# Fitting a helical minibinder to a MarR family regulator

A surface that mixes oily and charged side chains sets a binder two tasks: it must cover the nonpolar groups without stranding the charges away from water or a partner. The target here, a MarR family transcriptional regulator, presents such a surface, with leucines, valines and phenylalanines among arginines and acidic residues. All structures and outcomes below are computed, not measured, and each effect comes from comparing predicted interfaces.

Target sequence: MARPPSPGLTDAELRIMRVLWERKRATVGDVVECLAGTHRPAYNTVLTTLGILERKSYVTHEKHGRAFAYLPTVDRSEARHSALSQVLNRFFDDSPRLLVLDLLGHERTDADELRRVRELIEHGPPDTGDATRKRRRRR

Starting binder: MTMEEAMLRRARELVRMHGPPPQVAPLIFEAMHDMLVEAARRYRRNPELRELADNLERAAEKIKQAGRELEAELEAQ

Backbone model:
């Protein structure tokens, strides 16, 4: 697969990352046990997936007795950013502003208010001093 | 229907259209929450947008809660 965009975590990878984020560290057996309550993964599947995660720099390991304990190196916040970036790239031209406008506009409650908000958003990047602009208007 | 309820309904629709792996969907809801809170913080600097900023924060909270509920459902499966 030679696609330029880096995909986020797969479902299997994320299931394991959620265990690591909650427990802070876990052996392969610990991960299998934590996931047994739903669709229990095979031990070797978890081991292989942790290897993939380590190559992606999402986890690292350390010795824990005769086994390895795995620890996350990418936190949940970084994973959230990656997931949202894919939505923005796919639907919203990488623009958080367009996503906000879409959420506001899908169920119209006041067309004049939406038009005003869109105008303020498009004229007002975060540092436009919108309050200053309004004061200027009132003068 | 309130503005924040309408925004939640739309957020769920966008996630469904995107079709992420099931375990990724809660992260997207959390990220939408973070984005809306940050947008609300920026918009609040404009007095004419303070009510909108309040609505964005309420929507963000509902979206975060929807993500947490989905996460709990996935853990119970």
């Amino acid at each position: 697969m030679a696609r330029p965009p880096s995909p986020g975590l797969t479902d299997a990878e994320l299931r394991i990352m959620r265990v690591l984020w909650e427990r802070k560290r876990a052996t392969v057996g610990d991960v299998v046990e934590c996931l047994a309550g739903t669709h229990r993964p095979a031990y070797n599947t978890v081991l292989t997936t942790l290897g993939i995660l380590e190559r992606k720099s999402y986890v690292t390991h350390e010795k824990h007795g005769r086994a390895f304990a795995y620890l996350p190196t990418v936190d949940r916040s970084e994973a959230r950013h990656s997931a949202l970036s894919q939505v923005l790239n796919r639907f919203f031209d990488d623009s958080p502003r367009l996503l906000v406008l879409d959420l506001l506009g899908h169920e119209r409650t006041d067309a004049d208010e939406l038009r005003r908000v869109r105008e303020l958003i498009e004229h007002g990047p975060p540092d436009t001093g919108d309050a200053t602009r309004k004061r200027r208007r009132r003068r | 229907m309130t503005m924040e309820e309408a925004m939640l309904r739309r957020a769920r629709e966008l996630v469904r259209m995107h079709g992420p792996p099931p375990q990724v969907a809660p992260l997207i809801f959390e990220a939408m929450h973070d984005m809306l809170v940050e947008a609300a913080r920026r918009y609040r600097r404009n007095p004419e947008l303070r009510e909108l900023a309040d609505n964005l924060e309420r929507a963000a909270e509902k979206i975060k809660q929807a993500g947490r509920e989905l996460e709990a459902e996935l853990e119970a499966q």

The binder has 77 residues and three helices. Each round makes swaps in the parent sequence, the best binder so far.

## Round 1

Ala11 to Leu with Met17 to Tyr brings a large predicted regression from the parent sequence. In helix 1, Ala11 only grazes target Leu103, and Met17 grazes target Arg90 and Phe91. The variant has no reliable docked position. Added bulk may be hard to accommodate, though such slight contacts explain little.

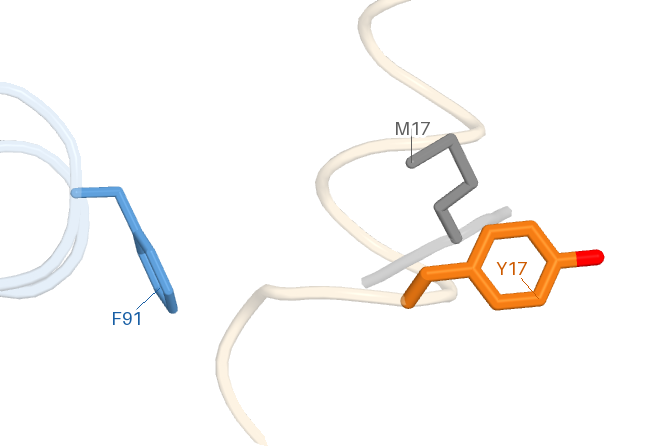
Met17 to Tyr beside target Phe91, with the old side chain gray, the new one orange and target residues blue. Each close-up shows one of several predicted models, with close polar atoms joined by dashes; a bond that most other predictions lack is treated as absent in the text.

## Round 2

For His18 to Tyr with Asp34 to Gln, predicted binding is about level with the parent sequence, which stays. In helix 1, His18 hydrogen-bonds to target Arg90 and lies against Gln86, Val87 and Phe91. Tyrosine keeps these neighbors but bonds to Gln86 instead. In helix 2, Gln34 replaces a salt bridge to target Arg80 with a hydrogen bond. Each substitute retains a polar partner, which may explain the tolerance.

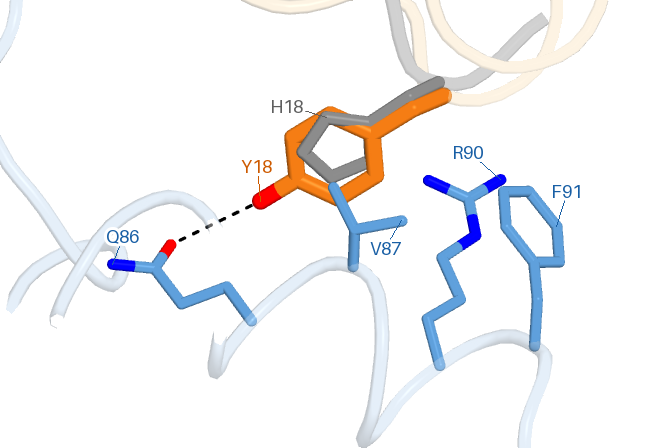
His18 to Tyr among target Gln86, Val87, Arg90 and Phe91.

## Round 3

In the modelled complex, the variant with Val24 to Met and Glu48 to Gln binds more favorably than the parent sequence. Val24, in helix 2, touches target Leu14; the longer, flexible methionine also reaches Ala83. Loop residue 48 remains marginal, brushing target Leu120 but no longer Arg116, and binder Leu27 loses target Ala79. Extra nonpolar packing is a plausible cause, although neither swap is tested alone. Both are carried forward.

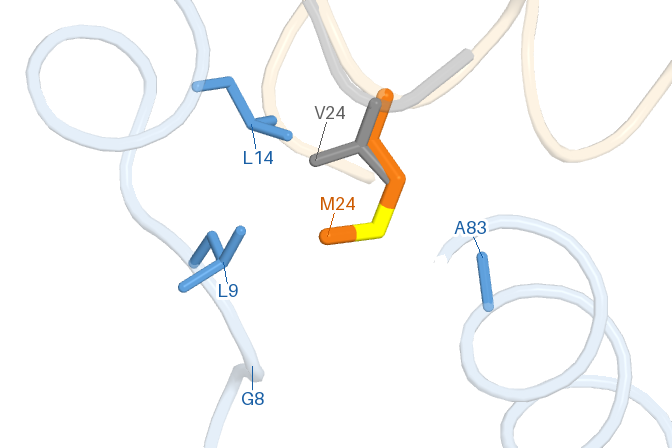
Val24 to Met with target Gly8, Leu9, Leu14 and Ala83.

## Round 4

The model suggests that Ala31 to Leu with Pro47 to His greatly hinders recognition of the target, leaving no dependable binding arrangement. Ala31 sits in helix 2 against target Arg80 and Leu84, where leucine may not fit. Pro47 has no lasting target contact, but replacing it could alter its loop.

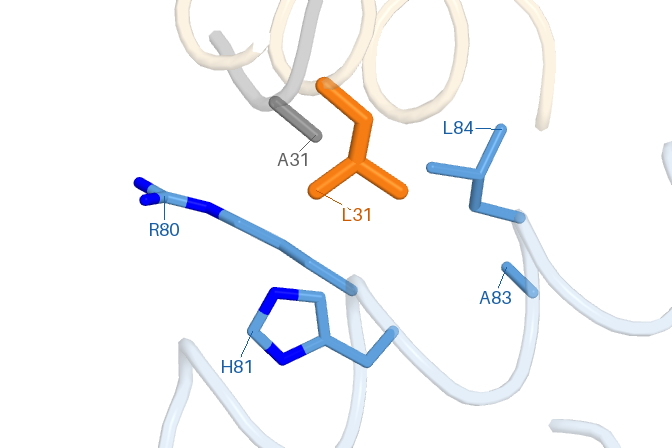
Ala31 to Leu with target Arg80, His81, Ala83 and Leu84.

## Round 5

His18 to Leu with Arg45 to His yields essentially no predicted change, and the parent sequence stays. Leucine gives up the hydrogen bonds to target Arg90 and the packing with Gln86 and Val87, yet still rests against Arg90 and Phe91. Position 45, in helix 2, has no persistent target contact either way. Histidine's hydrogen bonds therefore appear dispensable when packing remains.

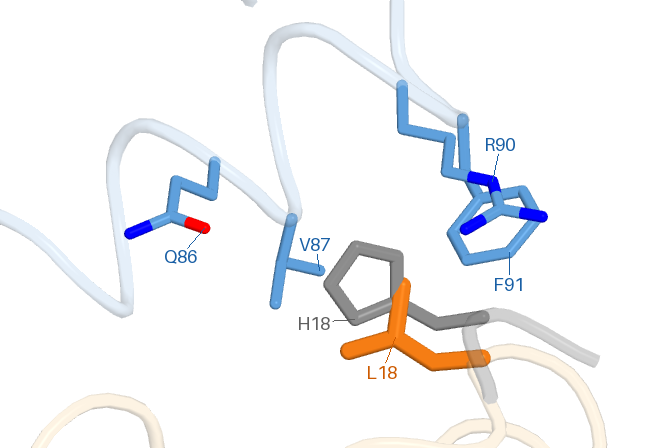
His18 to Leu among target Gln86, Val87, Arg90 and Phe91.

## Round 6

With Glu30 to Arg and Glu75 to Gly, predicted binding is far weaker than that of the parent sequence. Glu30 in helix 2 forms salt bridges with target Arg76 and Arg80, while Glu75 in helix 3 pairs with target Arg18. The variant cannot be placed with confidence, plausibly because it removes these attractions and sets a positive charge among arginines.

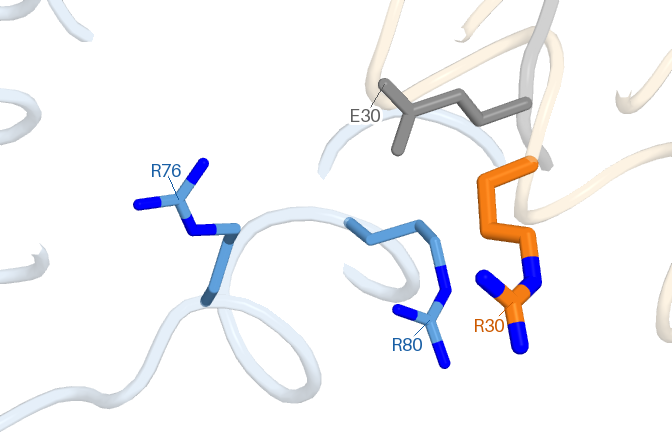
Glu30 to Arg beside target Arg76 and Arg80.

## Round 7

The variant with Arg10 to Asn and Leu14 to Phe, both in helix 1, is predicted to bind less favorably than the parent sequence. Arg10 pairs with target Asp102 and hydrogen-bonds to His106. Asparagine loses these links, bonding instead to the target's Leu103 backbone. Binder Phe14 adds target Val87 and Phe91 to its Phe92 contact, but binder Met17 loses Phe91, and His18 loses Gln86 and Val87. The missing salt bridge or the disturbed neighbors could outweigh the new packing.

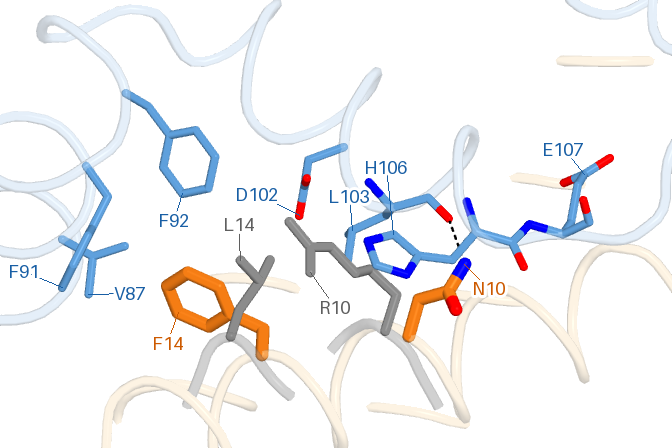
Arg10 to Asn and Leu14 to Phe with target Val87, Phe91, Phe92, Asp102, Leu103, His106 and Glu107.

## Round 8

Arg10 to Glu with Glu13 to Met is predicted to impair recognition severely, and no trustworthy complex emerges. Replacing Glu13 in helix 1 removes a like charge near target Glu107, which might be expected to help. Glu10, however, would turn attraction to target Asp102 into repulsion. Together with round 7, this suggests a preference for positive charge at position 10.

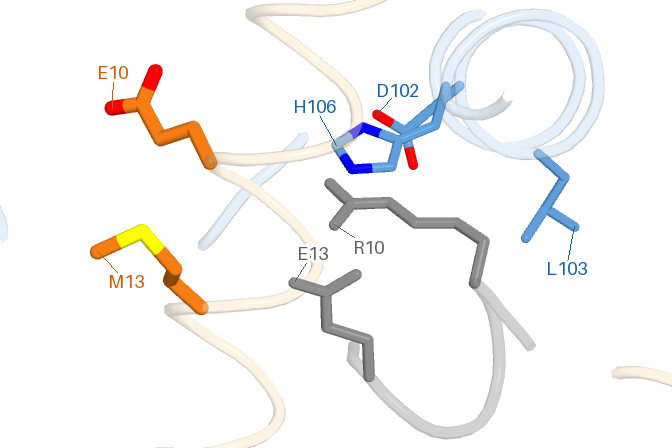
Arg10 to Glu and Glu13 to Met, laid onto the earlier design's pose, with target Asp102, Leu103 and His106.

## Round 9

Leu36 to Lys with Tyr43 to His marks a steep predicted decline from the parent sequence. These helix 2 residues cover target Leu103 and Ile121, respectively, and the variant finds no convincing placement. Burying lysine's charge against leucine is probably costly, and histidine offers less nonpolar surface than tyrosine.

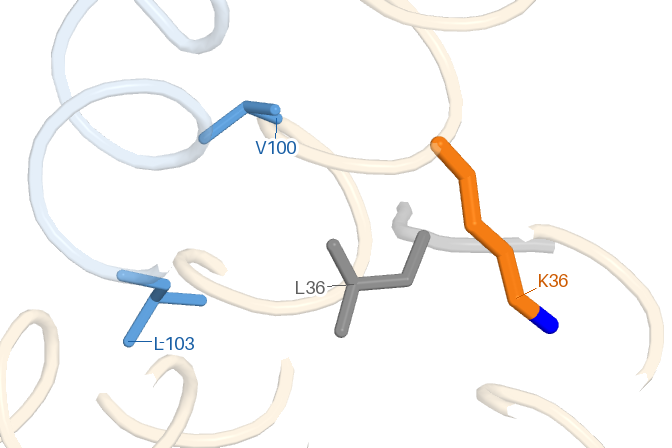
Leu36 to Lys, laid onto the earlier design's pose, with target Val100 and Leu103.

## Round 10

For Met3 to His with Pro21 to Phe, computed binding is much weaker than that of the parent sequence. Met3 in helix 1 skims target Leu104, whereas histidine meets Arg108. Loop residue Pro21 skims target Leu9 and Asp11, whereas phenylalanine holds no steady contact. The binder shifts, and its Met35 leaves target Leu84. Proline's rigidity may help position helix 2.

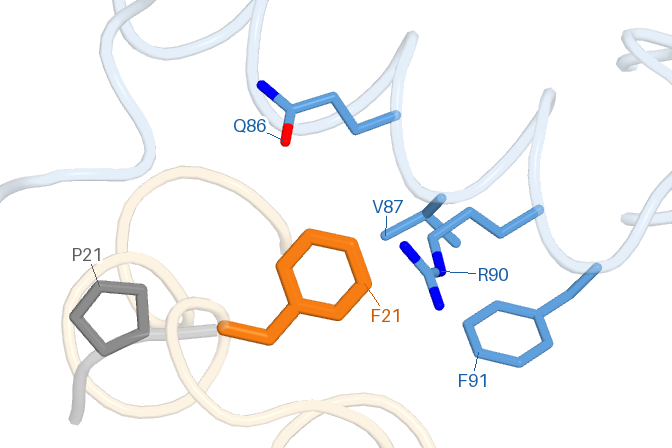
Pro21 to Phe, with the old binder laid onto the new pose, and target Gln86, Val87, Arg90 and Phe91.

## Round 11

When modelled, the variant with Arg9 to Lys and Ala31 to Leu binds far less favorably than the parent sequence, without a credible docking arrangement. The helix 1 swap preserves charge and only marginally involves target Glu107. Suspicion thus falls on Leu31, shared with round 4, which probably crowds target Arg80 and Leu84.

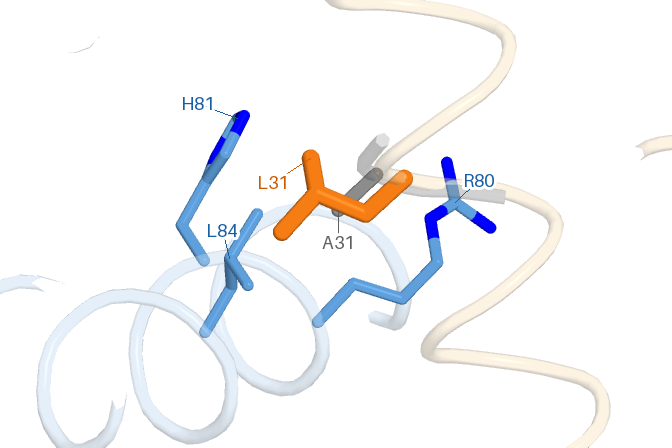
Ala31 to Leu with target Arg80, His81 and Leu84.

## Round 12

The calculations indicate that Met24 to Tyr with Glu30 to Arg sharply hinders recognition, leaving the binder's position uncertain. A rigid ring may not fit where methionine meets target Leu14 and Ala83. However, Arg30 again faces target Arg76 and Arg80, as in round 6, so tyrosine cannot be judged separately.

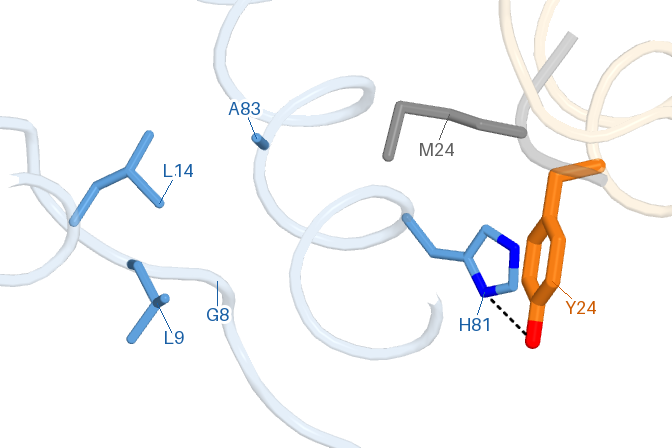
Met24 to Tyr with target Gly8, Leu9, Leu14, His81 and Ala83.

## Round 13

Asp34 to Thr with Leu49 to Lys is a major predicted step back, with no well-defined complex. Threonine cannot preserve the salt bridge to target Arg80 and may be too short to hydrogen-bond as glutamine does in round 2. Lysine introduces charge where loop residue Leu49 covers target Leu120. Either could account for the loss.

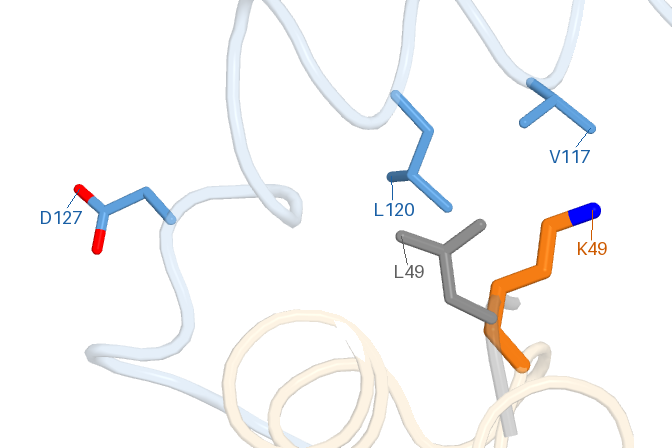
Leu49 to Lys with target Val117, Leu120 and Asp127.

## Round 14

With His18 to Asp and Tyr43 to Lys, expected binding falls far below that of the parent sequence. Aspartate keeps a backbone hydrogen bond with target Arg90 but loses the packing, including the Phe91 contact that tyrosine and leucine preserve. Lys43 still touches target Ile121, though its charge probably suits that surface poorly. Binder Arg10 also loses its bond to target His106, and Leu52 leaves target Leu104; new contacts elsewhere apparently do not compensate.

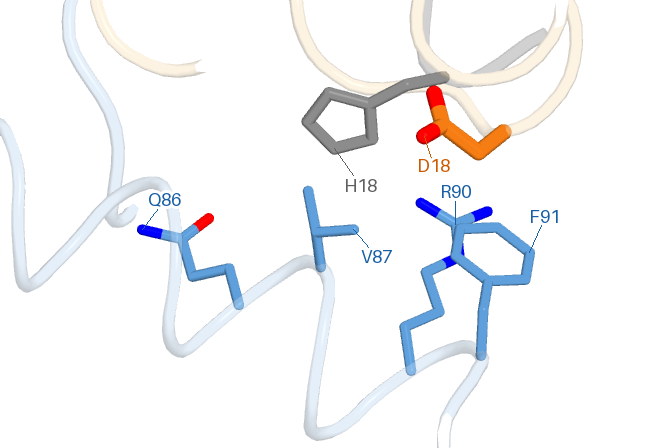
His18 to Asp among target Gln86, Val87, Arg90 and Phe91.

## Round 15

The variant with Ile28 to Ala and Leu36 to Asn is predicted to bind far less favorably than the parent sequence and has no reliable orientation in the simulated complex. In helix 2, Ile28 covers target Ala83 and Val87, and Leu36 covers Leu103. Shrinking one and making the other polar probably strips away hydrophobic packing.

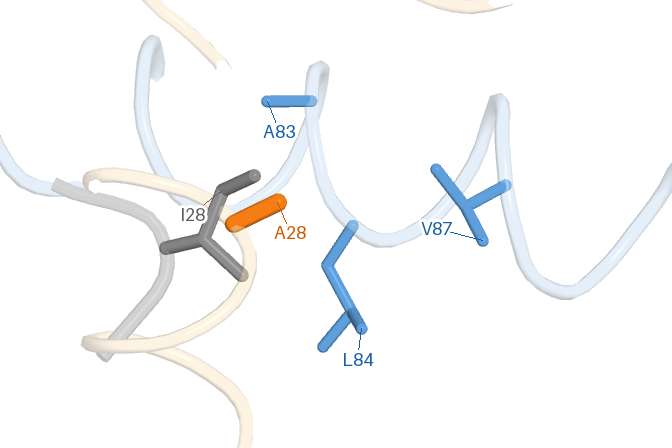
Ile28 to Ala with target Ala83, Leu84 and Val87.

## Round 16

The model suggests that Ala31 to Gly with Met35 to Leu enhances recognition of the target. Glycine only brushes target Arg80 and Leu84, which alanine presses against. One turn along helix 2, branched Leu35 keeps methionine's contacts with target Leu84, Pro96 and Leu99 and adds Leu88. More clearance and fuller packing may both contribute, but their shares are unknown. Both swaps are kept.

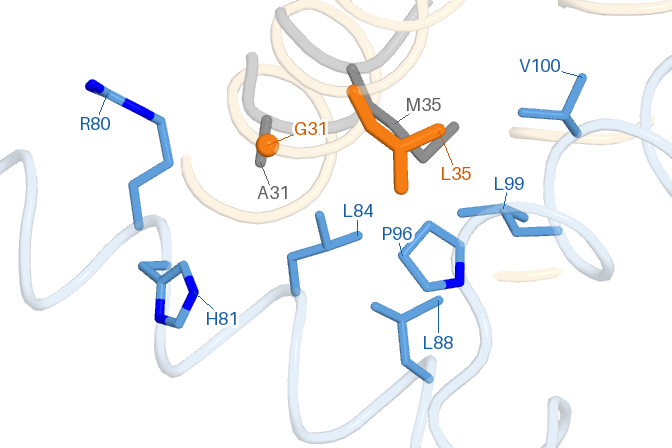
Met35 to Leu and Ala31 to Gly with target Arg80, His81, Leu84, Leu88, Pro96, Leu99 and Val100.

## What the target asks of a binder

The best design combines Val24 to Met, Glu48 to Gln, Ala31 to Gly and Met35 to Leu. It is predicted to bind far better than the starting binder, with a confidently modelled interface.

Final binder: MTMEEAMLRRARELVRMHGPPPQMAPLIFEGMHDLLVEAARRYRRNPQLRELADNLERAAEKIKQAGRELEAELEAQ

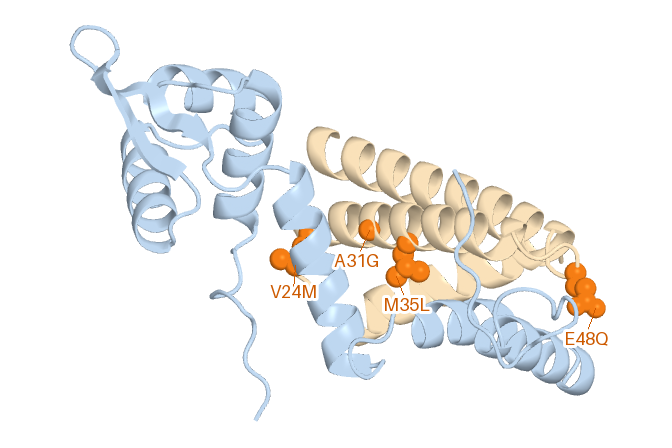
The whole final complex, with the target pale blue, the binder pale orange and side chains that differ from the start as orange spheres.

Because swaps come in pairs, single-position preferences remain inferences. The predictions favor a nonpolar face on helix 2: binder Met24, Ile28, Leu35 and Leu36 cover target Leu14, Ala83, Leu84, Val87, Leu88, Leu99 and Leu103, with a very small residue at position 31. Binder Tyr43, Leu49 and Leu52 extend this cover to target Leu104, Leu120 and Ile121. Position 18 accepts histidine, tyrosine or leucine against target Phe91.

Around this face, the predictions favor complementary charge: binder Arg10 opposite target Asp102, and Glu30, Glu71 and Glu75 opposite target Arg18, Arg76 and Arg80. Position 34 accepts aspartate or glutamine beside target Arg80. They disfavor charge reversal at 10 or 30, bulk at 31, aspartate at 18, and charged or small polar replacements at 36, 43 and 49.